A binder for this site on a Pseudomonadota endonuclease faces a mixed chemical problem: it must cover exposed aromatic and aliphatic side chains, satisfy the backbone of a strand, and accommodate the charges around them. The structures and binding outcomes described here are all computed, and none has been measured.

The target sequence is: MTKVPAVYIMASRRNGTIYVGVTSDLPGRAWQHRDGIVQGFTKRYGCKLLVWFERHETMESAIMREKQIKAGNRKAKLALIEADNSTWRDLFEEIAQ

The starting minibinder, of 88 residues, is: QKKELKLEIKAVKEDIKDVEKAYKYAEKAKENEENAPEEAPGGGIDFNEEELKKATKEDFEGLMKYFKNQLKYLKKRLKELEEEEKKQ

Mutations always refer to the binder, and are carried forward only where stated.

Trial 1 combines E8→Q, I45→V and D46→N, and the computed result is weaker binding. Position 8 loses its hydrogen bond to target S24, and position 46 trades a salt bridge with target K77 for a hydrogen bond. Valine still rests against target Y19. The individual costs cannot be separated.

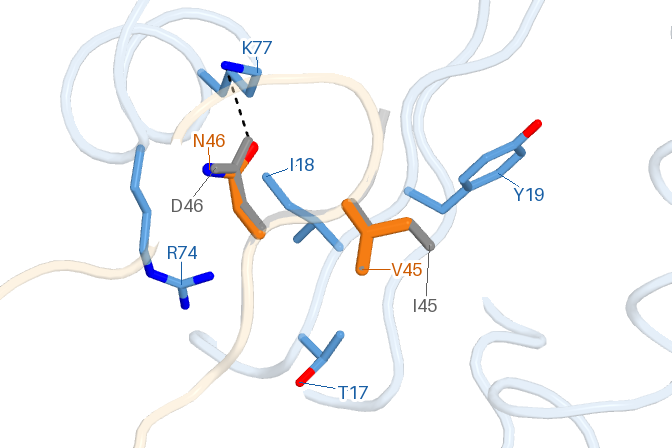
D46→N and I45→V near target I18, Y19, R74 and K77, with old side chains gray, new ones orange and target residues blue. Here and below, any dashes link polar atoms that lie close in one sampled model; the discussion ignores those that don't recur across predictions.

With V12→T, K65→M and Y73→F in trial 2, binding is expected to stay level with the running best. None of these positions holds a steady target contact before or after, which probably explains their tolerance.

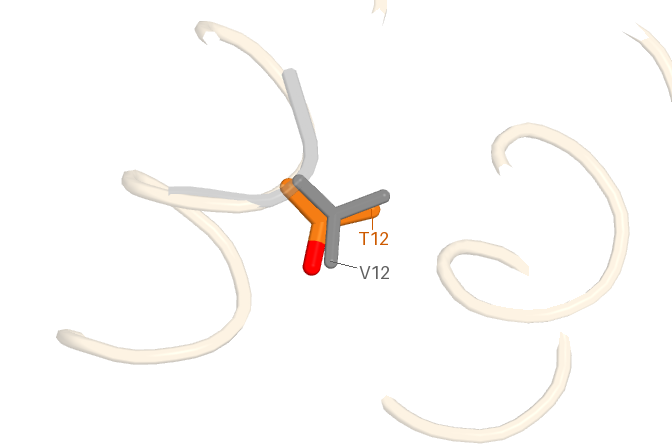
V12→T, with no target residue near enough to draw.

In trial 3, the binder bearing F47→R, D59→W and Y66→H is predicted to stick far worse. Binder F47 and D59 originally lie against target F41, while Y66 hydrogen-bonds to target R29 and Q32. The variant cannot be placed reliably, so its contacts offer no explanation.

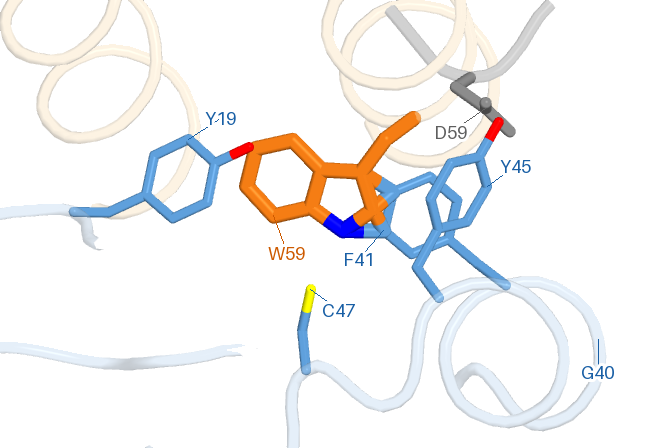
D59→W near target Y19, F41 and Y45.

Trial 4 introduces L7→N, I45→M, N48→Y and Y66→T, and computed binding is essentially unaltered. Methionine preserves packing on target Y19, but position 7 loses most of its packing, and positions 48 and 66 give up side-chain hydrogen bonds. A new bond from binder E8 to target T23 may partly compensate.

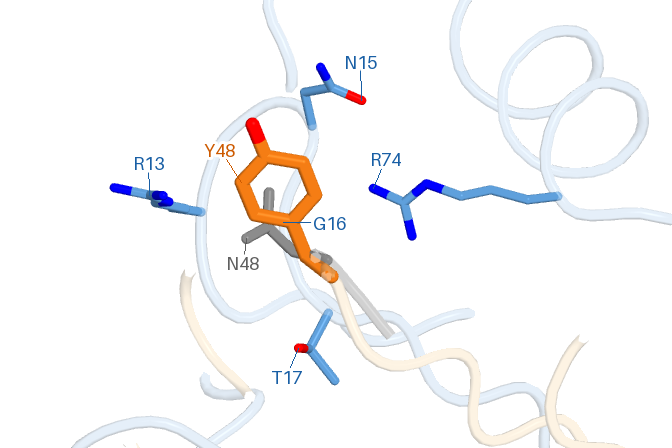
N48→Y near target R13, N15, G16 and T17.

Once G44→D, D46→H and F47→S are made in trial 5, binding is expected to decrease. Binder D44 gains a salt bridge with target K70, but the bridge to target K77 disappears. Serine replaces aromatic packing on target F41 with hydrogen bonds to target T17 and Y45, and neighbouring binder N48 loses contacts. The new polar pairings apparently do not repay these losses.

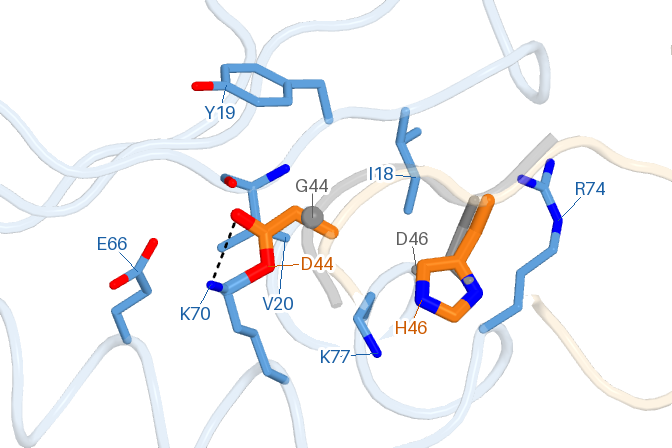
D46→H and G44→D near target V20, K70, R74 and K77.

The binder bearing E8→L, G43→Y and L63→S, in trial 6, is modelled as sticking worse. Leucine keeps contact with target M59 but cannot hydrogen-bond to target S24. The backbone at position 43 switches from target K77 to K70, serine bonds to the backbone of target F41, and binder Y66 loses its bond to target Q32. Any of these changes could contribute.

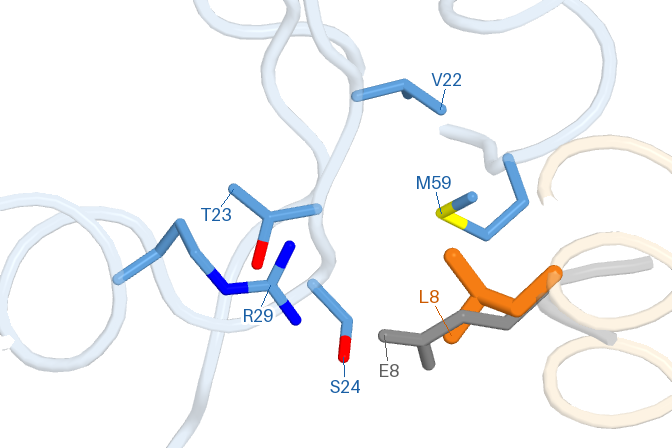
E8→L near target T23, S24 and M59.

For K3→I, F47→M, E51→L and D59→A in trial 7, computed binding is far weaker. No dependable pose emerges. Nonpolar side chains cannot reproduce the salt bridges from binder K3 to target E60 and from binder E51 to target R13, which may be part of the cost.

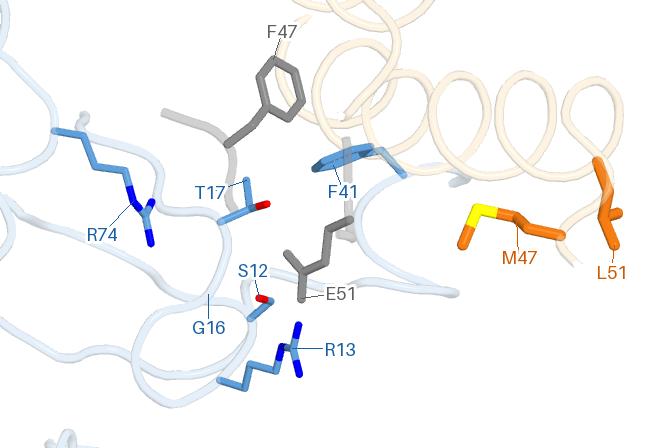
E51→L and F47→M, laid onto the earlier pose, near target S12, R13, T17 and F41.

With D15→E, L52→I and Y73→F in trial 8, binding is expected to increase greatly, and this variant becomes the running best. The original aspartate pairs with target K70 but sits near the like charge of target E66. Glutamate, one methylene longer, instead pairs with target R29 and packs against target Y19 while retaining the hydrogen bond to it.

The pose shifts, bringing binder F73 against target R29 and Q32, while position 52 still has no steady contact. Since Y73→F also appears in the level trial 2, glutamate's reach is a plausible driver, although it is not isolated.

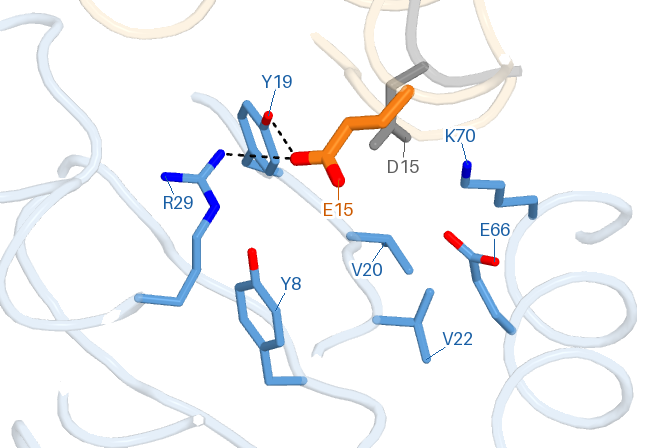
D15→E near target Y19, R29, E66 and K70.

In trial 9, the binder bearing E15→N, D18→K, G62→Q and Y66→F is predicted to stick far worse than the new running best. Salt bridges to target R29 and K70 vanish, and phenylalanine lacks the hydroxyl that bonds to target H33. The pose moves, and packing by binder Q62 on target F41 appears insufficient compensation.

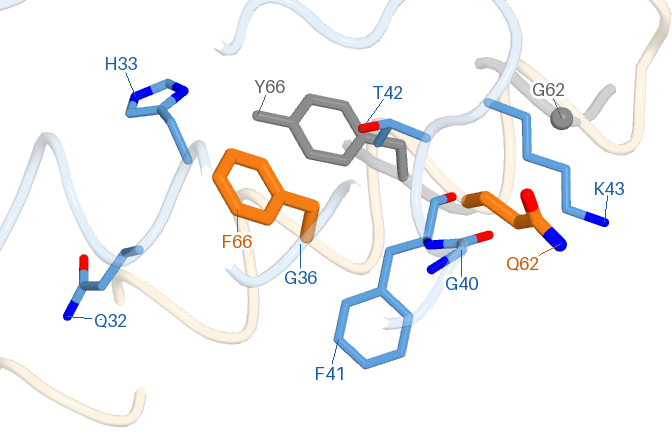
Y66→F and G62→Q near target Q32, H33 and F41, with the old binder laid onto the new pose.

Trial 10 makes D46→S, L63→Q, Y66→F and Q70→E, and computed binding is far weaker. Binder E70 gains a salt bridge with target R29, but serine forfeits the one with target K77. As the pose shifts, position 63 leaves target Y45, and position 66 loses its bond to target H33 and its broad packing. Displacement of the third helix is a plausible cause.

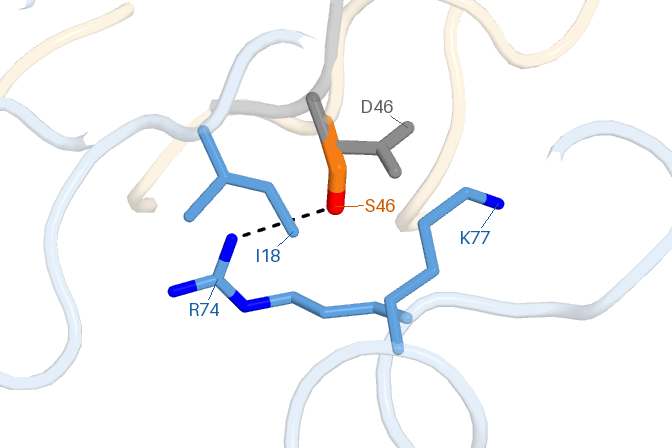
D46→S near target I18, R74 and K77.

Given E8→Q, D46→N, L63→M and K68→E in trial 11, binding is expected to stay about level. Glutamine loses the bond to target S24 but still meets target M59, methionine maintains packing on target Y45, and position 68 makes no steady contact. Asparagine preserves backbone bonds to target I18 and R74, suggesting that charge at position 46 is dispensable in this pose.

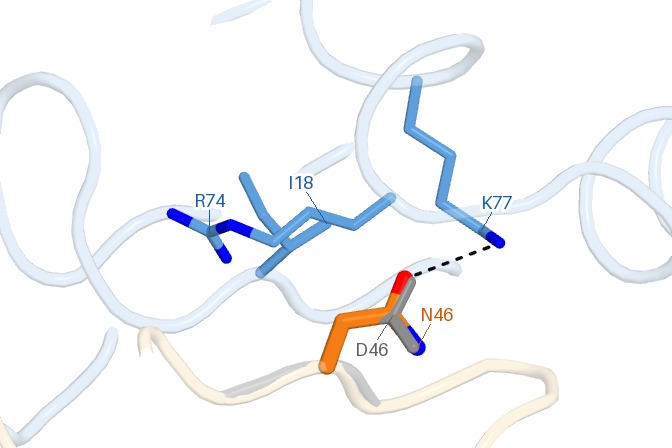
D46→N near target I18, R74 and K77.

The binder bearing D46→N, E51→Q, L63→M and K65→M, in trial 12, is predicted to stick better, and all four mutations are carried forward. Glutamine replaces the salt bridge to target R13 with a hydrogen bond and packing, and also bonds to the backbone of target N15. The methionines retain contact with target Y45 and F41, and asparagine hydrogen-bonds to target K77. Comparison with trial 11 hints at E51→Q or K65→M, though that variant carries other changes too. An amide can donate to a backbone carbonyl, as a carboxylate cannot.

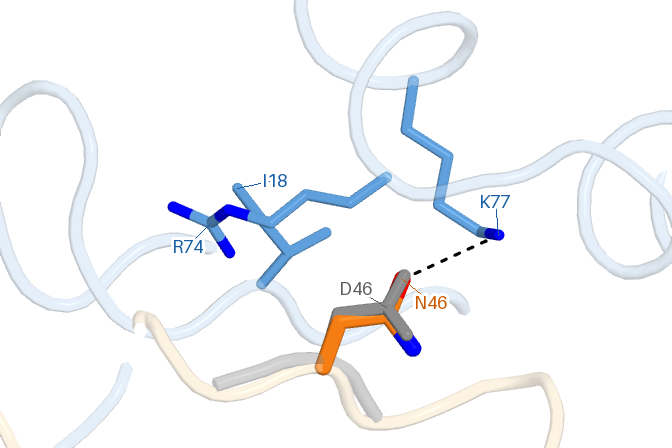
D46→N beside target I18, R74 and K77.

For N48→G, A55→I, Y66→F and E82→D in trial 13, computed binding is far weaker. Glycine loses the bond to the backbone of target N15, while positions 55 and 82 have little or no contact. Phenylalanine again loses the bond to target H33 as the pose shifts. This recurrence suggests that the hydroxyl helps hold the present pose, although the starting design tolerates threonine in trial 4.

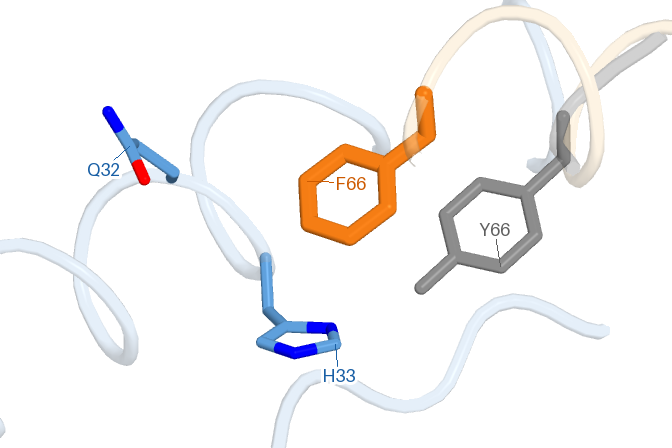
Y66→F near target Q32 and H33, with the old binder laid onto the new pose.

Once E8→D, E15→N, M63→R and R77→K are made in trial 14, binding is expected to fall sharply. Aspartate still bonds to target S24 but leaves target M59, arginine exchanges packing on target Y45 for hydrogen bonds, and position 77 remains peripheral. Asparagine gives up target Y19 and R29, and the pose moves, consistent with a preference for a long acidic side chain at position 15.

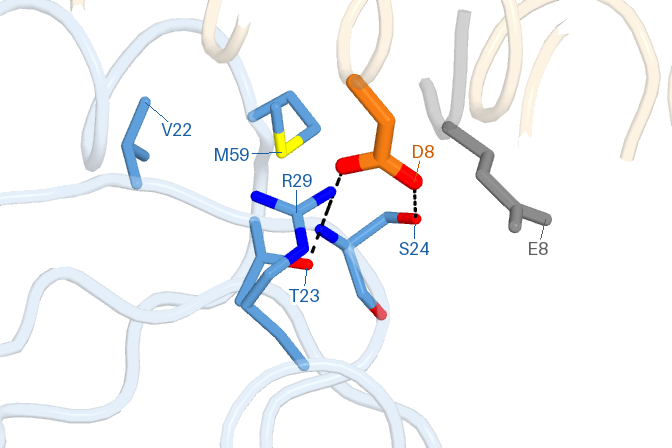
E8→D near target S24 and M59, with the old binder laid onto the new pose.

In trial 15, the binder bearing L7→K, G44→K and Q70→E is modelled as sticking far worse. Position 7 still meets target E60, and binder K44 and E70 gain salt bridges with target E66 and R29, respectively. Some packing is lost nearby, but the contacts do not explain so large a decline. Burying charges or constraining a glycine-rich loop may be costly.

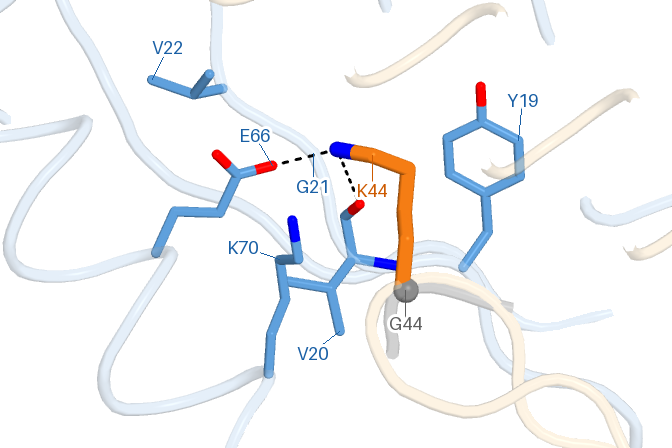
G44→K near target V20, E66 and K70.

Trial 16 combines F47→Q, Q51→N, D59→E and Q70→Y, and computed binding is far weaker. Position 47 stays against target T17, but the shorter amide at 51 only grazes target R13 and N15, and position 59 loses its salt bridge with target R44. Tyrosine adds packing while surrendering hydrogen bonds to target R29 and Q32. Polar geometry seems to matter more here than bulk.

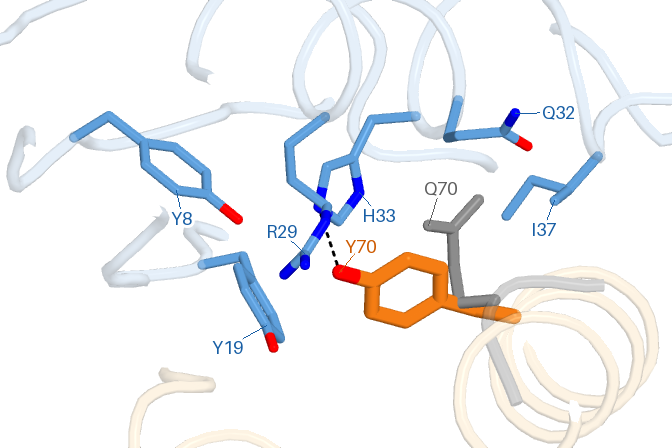
Q70→Y near target Y19, R29, Q32, H33 and I37.

The best design overall comes from trial 12. It carries D15→E, D46→N, E51→Q, L52→I, L63→M, K65→M and Y73→F, has a confidently modelled interface, and is predicted to bind far better than the start.

Its sequence is: QKKELKLEIKAVKEEIKDVEKAYKYAEKAKENEENAPEEAPGGGINFNEEQIKKATKEDFEGMMMYFKNQLKFLKKRLKELEEEEKKQ

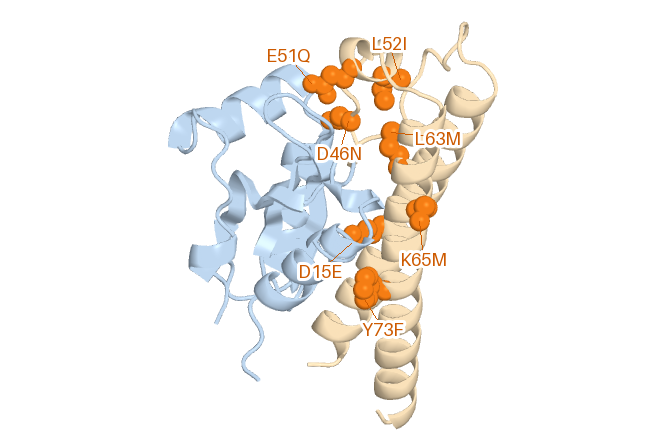
The final complex, with the target pale blue, the binder pale orange and side chains that differ from the start as orange spheres.

The predictions favor a first helix with well-placed charges: binder E15 reaching target Y19 and R29, with binder D18 and K3 pairing with target K70 and E60. In the loop, they favor backbone bonds from binder G44 and N46 to target V20 and I18, followed by amides at 48 and 51 facing target N15 and R13. On the third helix, they favor aspartate at 59 for target R44, methionines at 63 and 65 against target Y45 and F41, tyrosine at 66 bonding to target H33, and glutamine at 70 and phenylalanine at 73 beside target Q32.

Because the mutations come in groups, these preferences remain inferences. The predictions argue against a short neutral residue at 15, phenylalanine at 66, charged replacements for glycine at 44, and substitutions at 47 or 70, even where the change offers a new salt bridge.